# Fitting a nanobody to ribosomal protein bS16

The target is bS16, a protein of the bacterial small ribosomal subunit. Its binding site combines a helical surface, the loop beside it, and a positively charged patch rich in arginine.

Target sequence: MLVKIRLMRIGSKKNPFYRIVATDSRSPRDGKFLEILGHYDPRKKPHHVEINTDRVKDWISKGAQPTVRVGRLISELN

The binder is a 121-residue nanobody, numbered sequentially rather than by an antibody scheme.

Starting binder: QVQLVETGGGLVQPGGSLRLSCAASGFTIDDYYFGWARQVPGKGLEWVSYILPKNLEIYQDSVKGRFTISRDNAKSTVYLQMNSLKPEDTAVYYCATKEEGEDDDDDIISWGQGTQVTVSS

Folding the sequences together gives this model.
């Protein structure tokens, strides 16, 4: 099973807010997720990112991979 | 159309080394998310290592300290240096790159054709 770490929108298109979640890579976008790993608010200046880095590292150690968008957010924290 | 071609696979004894190359064409590889995945016989596909923007290198635990990912933007090539190889590293290794898709956080993935790595006495 390939796990990805992706954004899940919980706001609206006009007012977006995201959870950062671990999911099965074959699950539908709006389907079941495995774990909530953080939040991303693109509306703030600077944008607000909270990531549970210990949990992200644990998933990565098991072969999970971030999406492009999540990868950029992770790169910003380093 | 993005094309990725892996080379460098082969047969090697335990403890040996191989260097995989992934030549990319059809785009500039700067800022791109690149990765290596492997398909172990009888098991699913697993990500091994990837390189993110700002050259942030990520490794799964089973290869950390033994494998090194790198890229050479001038040659449009991504490498995986594999040292201290073990029989459990036997797999078909695929290079992949990701682009942000048009839908909510659903990437477009481009895969190479794969290269066989066999670690055996």

Every structure and binding outcome here is a computer prediction, with nothing measured. Each mutant is built on the running best and compared with it. Replacements are always in the binder, and the partners they touch belong to the target.

## The acidic CDR3 and the contacts around the target's loop

Q: Binder D104 forms a salt bridge with target R29. Does D104T strengthen the binder's hold?

A: No, predicted binding stays roughly where it was. T104 rests against target R69, while binder D105 gains a salt bridge to R6 and lets go of L7. The loop seems able to trade partners, and the starting design remains the running best.

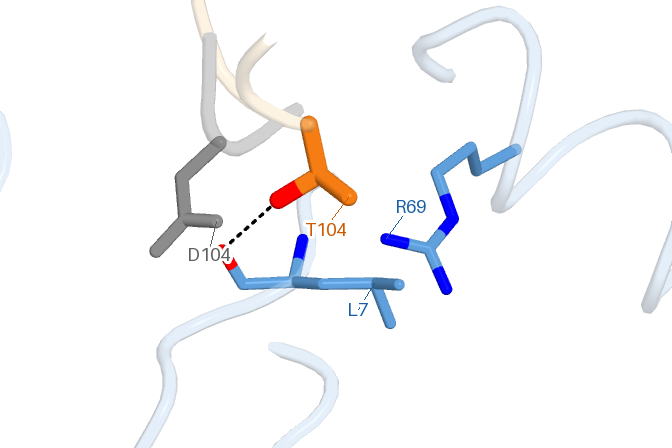
D104T near target L7 and R69, with the old binder overlaid on the new pose: old side chain gray, new one orange, target residues blue. The close-ups each come from a single predicted structure, whose polar contacts are dashed; the description keeps to bonds found in a majority of the models.

Q: Binder Y50 hydrogen-bonds to the target's A64 backbone and touches Q65 and P66, L56 touches N78, and D106 pairs with K4. Should I expect Y50F/L56F/D106H to boost binding?

A: No, expect little change, so the running best stands. F50 keeps only Q65, F56 adds I74, and H106 finds no steady partner. Binder D103 and D105 make new salt bridges, possibly offsetting the losses.

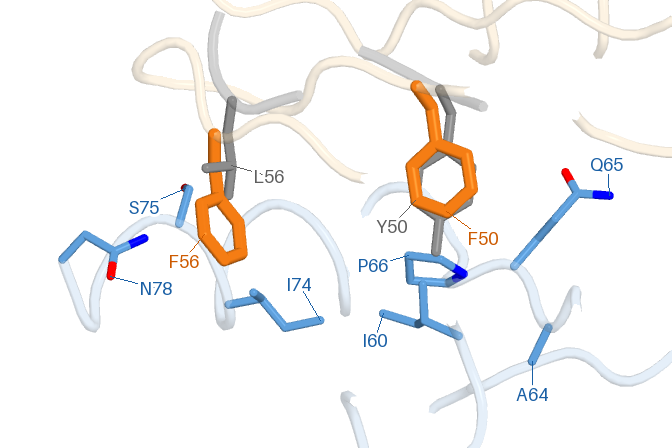
Y50F/L56F with target A64, Q65, P66, I74 and N78.

Q: Binder D105 lies among target R6, L7, T67 and R69, hydrogen-bonding to T67 and the L7 backbone. Y50 holds the A64 backbone, and D104 holds R29. Does Y50M/D104F/D105N make the binder less effective?

A: Yes, far less effective in the prediction, with no reliable pose. Removing two negative charges beside arginines is a plausible cause, though losing the tyrosine may matter too.

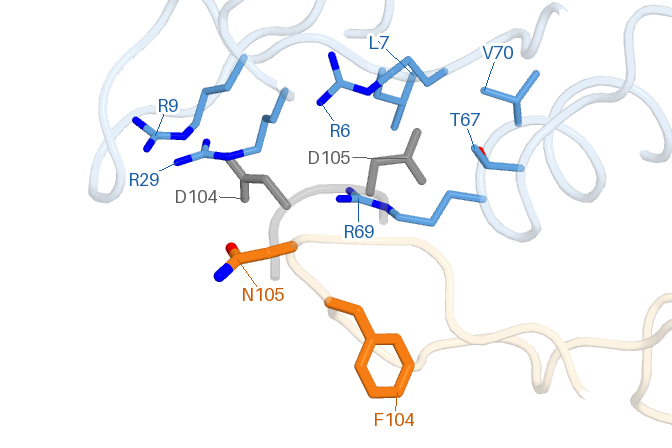
D104F/D105N overlaid on the earlier pose, near target R6, L7, R29 and R69.

Q: Binder K98, in CDR3, hydrogen-bonds to target Q65 and the P66 backbone, while D104 pairs with R29. Would K98G/D104F disrupt binding?

A: Yes, modelled binding is weaker, and the pose is uncertain. Glycine may loosen the loop, and phenylalanine cannot pair with arginine. Either could contribute.

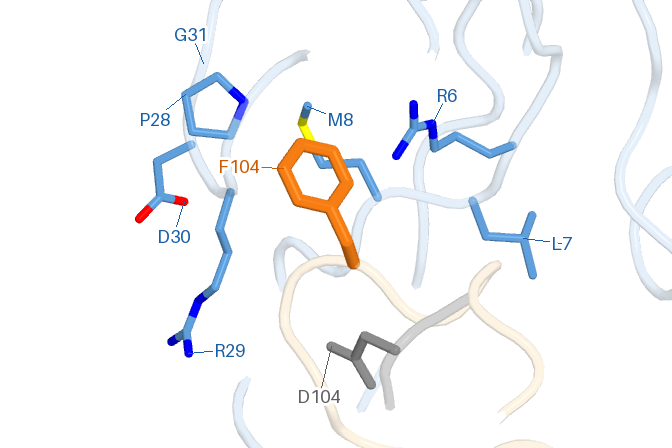
D104F near target R6, L7 and R29.

Q: Binder Y50 and K98 both touch target Q65 and P66, and I58 leans on I60. What's the likely effect of Y50L/I58W/K98I?

A: Likely a large loss in binding. No dependable pose emerges, but lost hydrogen bonds or crowding by tryptophan could be responsible.

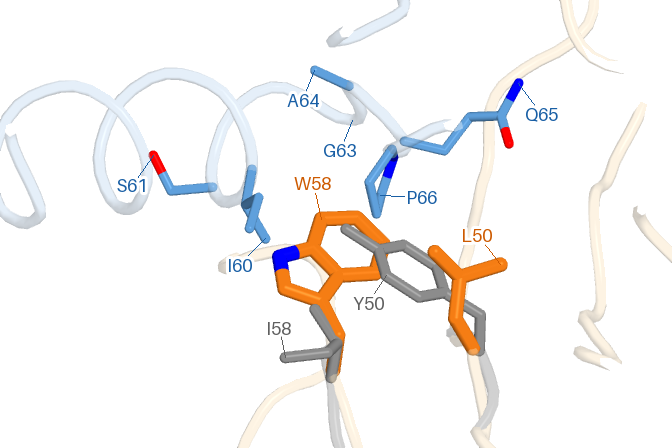
Y50L/I58W overlaid on the earlier pose, near target I60, Q65 and P66.

Q: Binder L56 touches target N78, E99 grazes V68, and D105 sits between R6 and R69. Does L56M/E99D/D105L tighten the hold?

A: No, predicted binding gets much weaker, and the binder has no convincing placement. The most drastic chemical change is leucine in a charged site, making it a suspect, though it isn't tested alone.

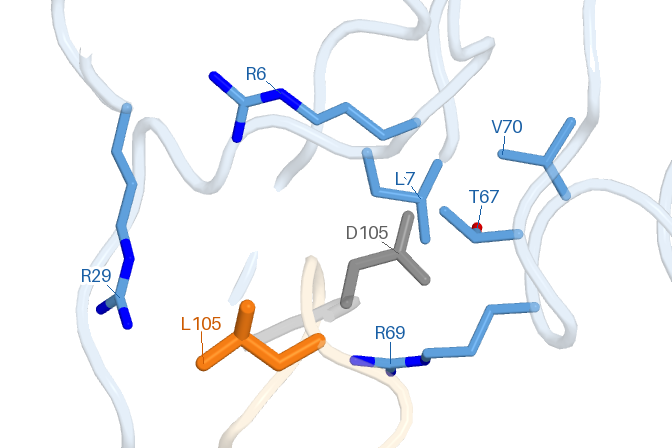
D105L near target R6, L7, T67 and R69.

Q: Binder Y33, in CDR1, hydrogen-bonds to target Q65 and the P66 backbone and touches T67 and V68. D107 also touches those last two, bonding to the V68 backbone. Should I expect Y33L/D107T to boost binding?

A: No, expect a decline. The pose is too uncertain to read, but both replacements alter the grip on the same short stretch of target.

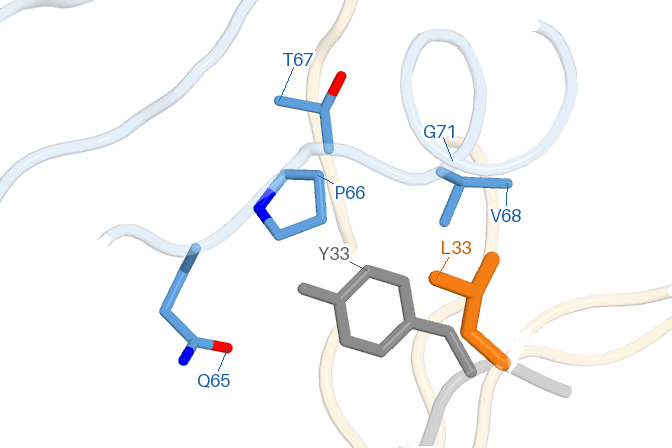
Y33L beside target Q65, P66, T67 and V68.

Q: Binder D104, D105 and D107 meet target R29, R6 and V68, respectively. Does D104F/D105Y/D107K render the binder less effective?

A: Yes, it is predicted to be much less effective, with no trustworthy pose. Three acids give way to two rings and a positive charge, probably a poor match for this basic surface. The starting design is still the running best.

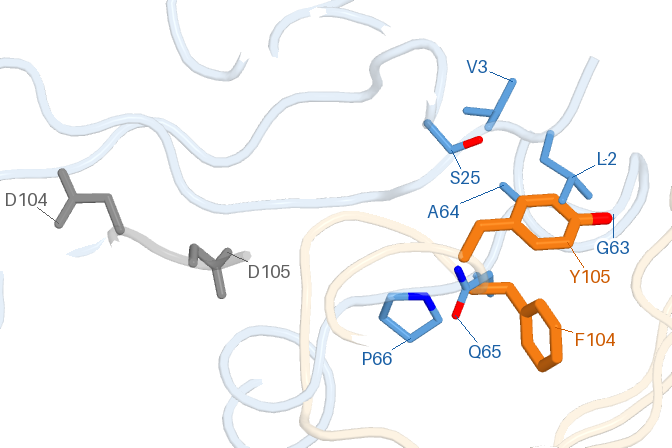
D104F/D105Y overlaid on the earlier pose, with target L2, V3, Q65 and P66.

## CDR2 and the helical surface

Q: Binder L52 touches target G71, and the P53 backbone hydrogen-bonds to S75. Would L52F/P53F disrupt binding?

A: No, it enhances predicted binding and becomes the running best. F52 spans target P66, G71 and I74, while F53 covers G71, R72 and S75 and keeps the backbone bond. Glycine has no side chain, so it probably leaves room for rings to lie against the helix. The two replacements share the credit.

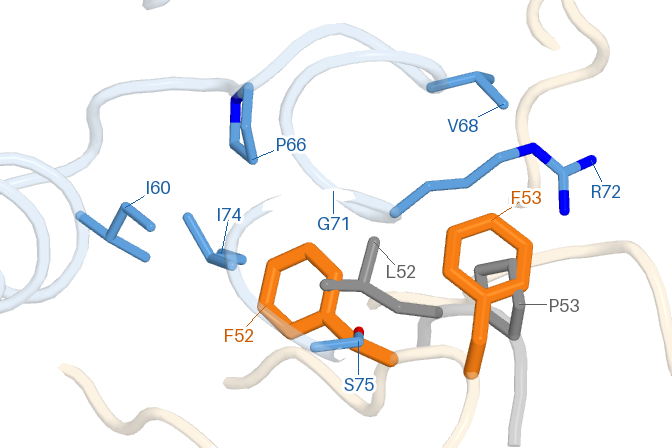
L52F/P53F against target P66, G71, R72, I74 and S75.

Q: Binder Y50 now touches target I60 and still bonds to the A64 backbone. What's the likely effect of Y50H?

A: Likely a gain in binding, and this mutant takes over as the running best. H50 keeps I60 but loses the A64 bond. Binder D61 gains a hydrogen bond to target S61, while binder Y33 loses P66. These trades don't clearly explain the gain.

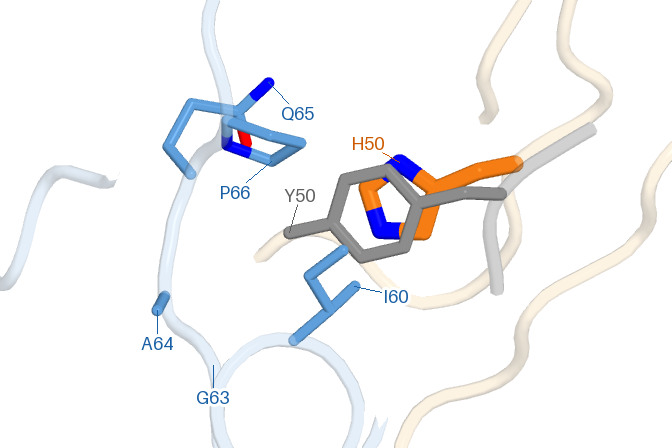
Y50H near target I60, A64, Q65 and P66.

## CDR1 and its neighbours

Q: Binder Y33 now only brushes target Q65, while K98 bonds to the P66 backbone and touches V68. Does Y33I/K98L strengthen the hold?

A: No, computed binding gets much weaker. I33 settles on V68, L98 hardly reaches it, and binder H50 leaves I60. Losing lysine's hydrogen bond and the I60 contact together may be too costly in this background.

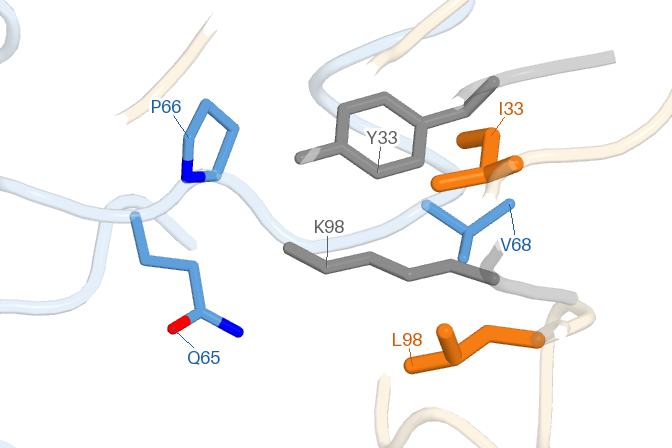
Y33I/K98L near target Q65, P66 and V68.

Q: Binder D30 has no steady partner, and Y33 grazes target Q65. Should I expect D30S/Y33I to boost binding?

A: No, expect a steep decline. S30 stays unengaged and I33 again finds V68, but the pose shifts. Binder H50 loses I60 and L56 loses N78, suggesting that CDR2 sits less well.

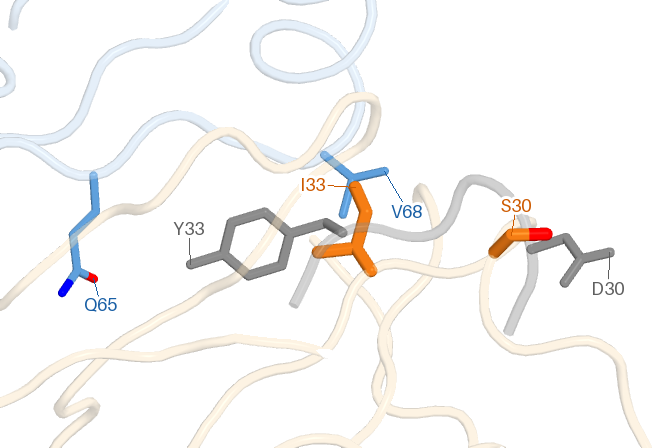
D30S/Y33I with target Q65 and V68.

Q: Binder F52 lies on target P66 and G71, while Y33 and Y59 skim Q65 and S61, respectively. Does Y33F/F52W/Y59D make the binder less effective?

A: Yes, far less so in the model. The three positions keep their contacts, yet binder H50 loses I60, L56 loses N78, and D61 loses its salt bridge to K62. The larger tryptophan may displace CDR2, but its role isn't isolated.

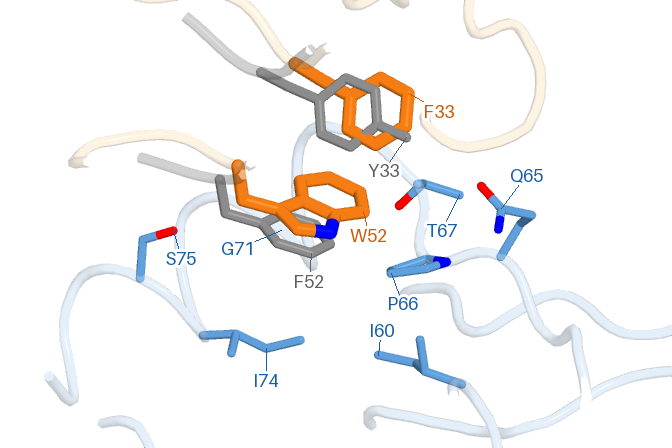
Y33F/F52W near target Q65, P66, G71 and I74.

## Where CDR2 and CDR3 flank the site

Q: Binder H50 touches target I60, E100 touches V68 and R69, and D107 bonds to the V68 backbone. Would H50I/E100M/D107H disrupt binding?

A: Yes, predicted binding is badly disrupted, leaving no credible pose. Two acids near arginines and the ring at position 50 disappear together, so the blame can't be divided.

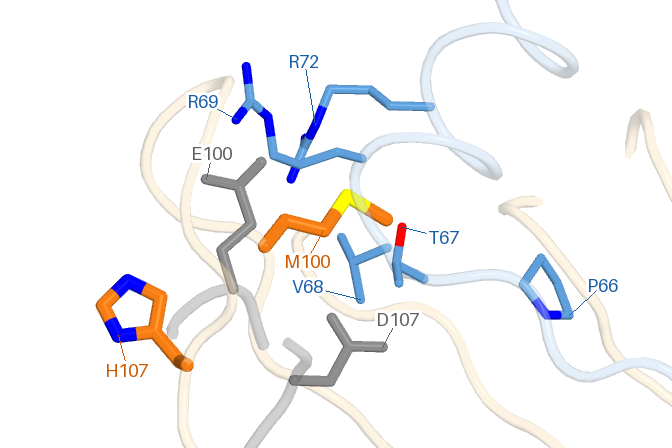
E100M/D107H overlaid on the earlier pose, near target V68, R69 and R72.

Q: Binder L56 rests on target I74 and N78, and D105 bonds to T67 and the L7 backbone. What's the likely effect of L56I/D105I?

A: Likely a large loss in binding, again without a reliable pose. L56I is chemically mild, so suspicion falls on removing the aspartate between target R6 and R69.

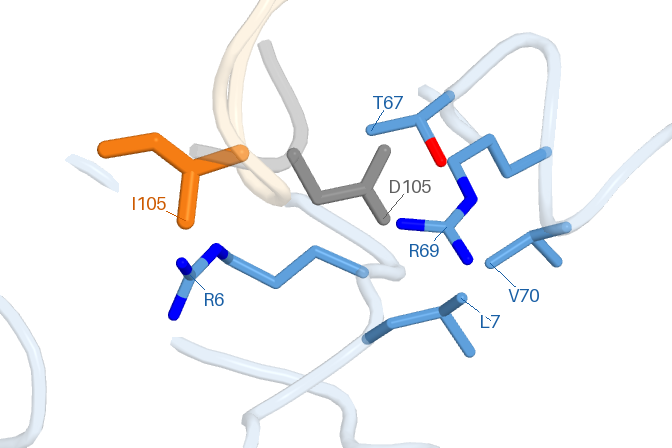
D105I overlaid on the earlier pose, among target R6, L7, T67 and R69.

Q: Binder I58 touches target I60, Y59 skims S61, and D107 touches T67 and V68. Does I58L/Y59S/D107E strengthen the hold?

A: No, modelled binding gets weaker. L58 adds K57 and S59 stays marginal. E107 keeps the V68 backbone bond but packs only against T67. Binder H50 loses I60 and D61 loses bonds to S61 and K62, so even the conservative swaps may disturb the fit.

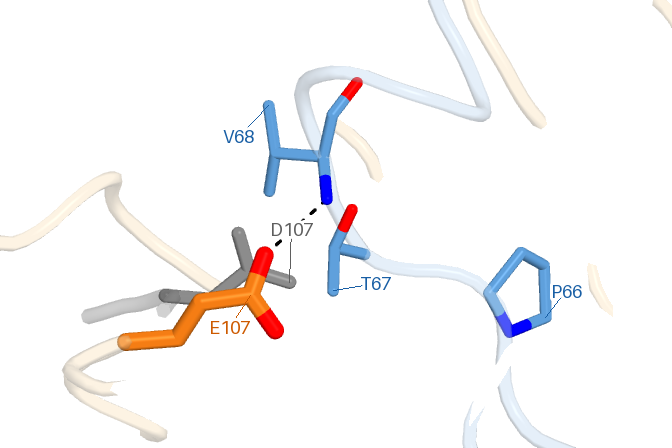
D107E beside target P66, T67 and V68.

Q: Binder Y33 brushes target Q65, H50 touches I60, and K98 contacts P66 and V68. Should I expect Y33I/H50Y/K98L to boost binding?

A: Yes, a boost is likely, and this becomes the running best. I33 meets V68, Y50 spans I60 and P66, L98 makes only glancing contact, and binder F52 regains I74.

Y33I/K98L fares badly with H50, so position 50 makes the difference. Tyrosine may complete a hydrophobic surface that the smaller, more polar histidine cannot.

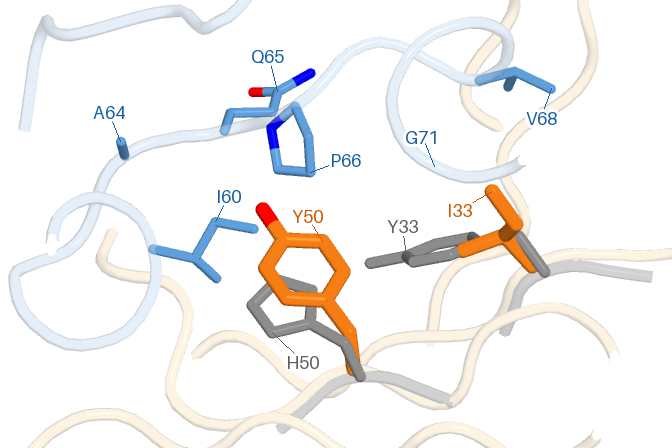
Y33I/H50Y near target I60, P66, V68 and G71.

Q: Binder Y50 covers target I60 and P66, while D107 lies against T67 and V68. Does Y50I/D107S render the binder less effective?

A: Yes, much less effective by prediction, so the running best stands. I50 scarcely reaches either partner, S107 retains just the V68 backbone bond, and binder I33 slips off V68. Both smaller side chains probably leave gaps.

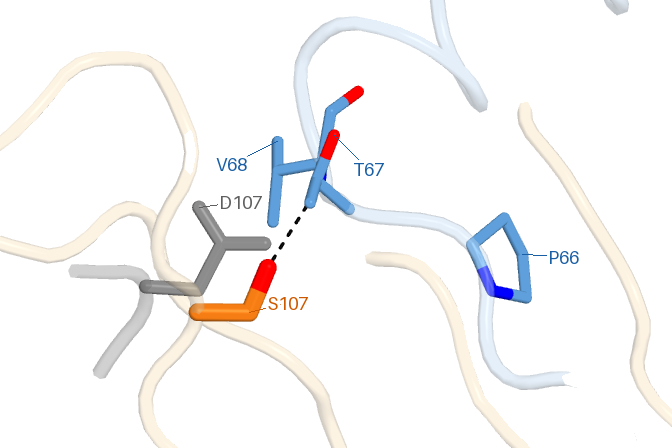
D107S beside target P66, T67 and V68.

## What bS16 asks of a binder

The overall best carries Y33I/L52F/P53F/K98L, with position 50 back to tyrosine. It is predicted to bind far better than the start, with moderate confidence in the modelled interface.

Final binder: QVQLVETGGGLVQPGGSLRLSCAASGFTIDDYIFGWARQVPGKGLEWVSYIFFKNLEIYQDSVKGRFTISRDNAKSTVYLQMNSLKPEDTAVYYCATLEEGEDDDDDIISWGQGTQVTVSS

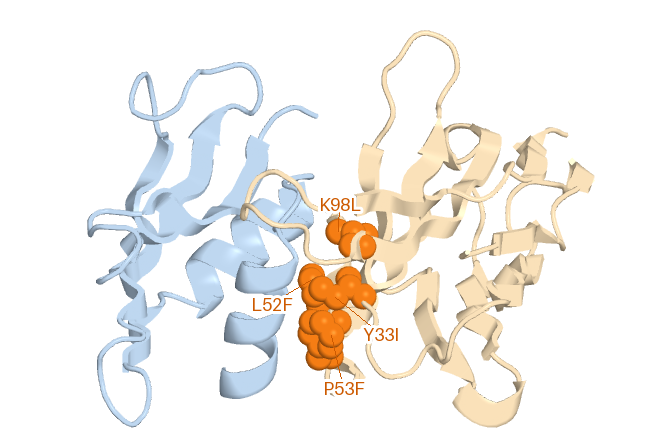
The final complex, target pale blue and binder pale orange, with side chains that differ from the start as orange spheres.

On the helical surface, the predictions favor phenylalanines at binder positions 52 and 53 around target G71, with L56 and I58 covering I74 and I60. They favor I33 and L98 when Y50 accompanies them. Framework residues help too: binder W47 bonds to target Q65, and D61 to S61 and K62.

On the basic patch, they favor keeping CDR3 acidic. Binder E100 pairs with target R69 and R72, D105 pairs with R6 and R29, D104 bonds to L7 and T67, and D107 holds the V68 backbone. Position 104 tolerates threonine, and the D106 salt bridge appears dispensable.

The predictions argue against replacing D105 or D107, putting phenylalanine at 104, or giving up the ring at 50. Every such mutant fares worse, though each carries other replacements as well. They also warn against pairing I33 with H50, a reminder to judge each side chain together with its neighbours.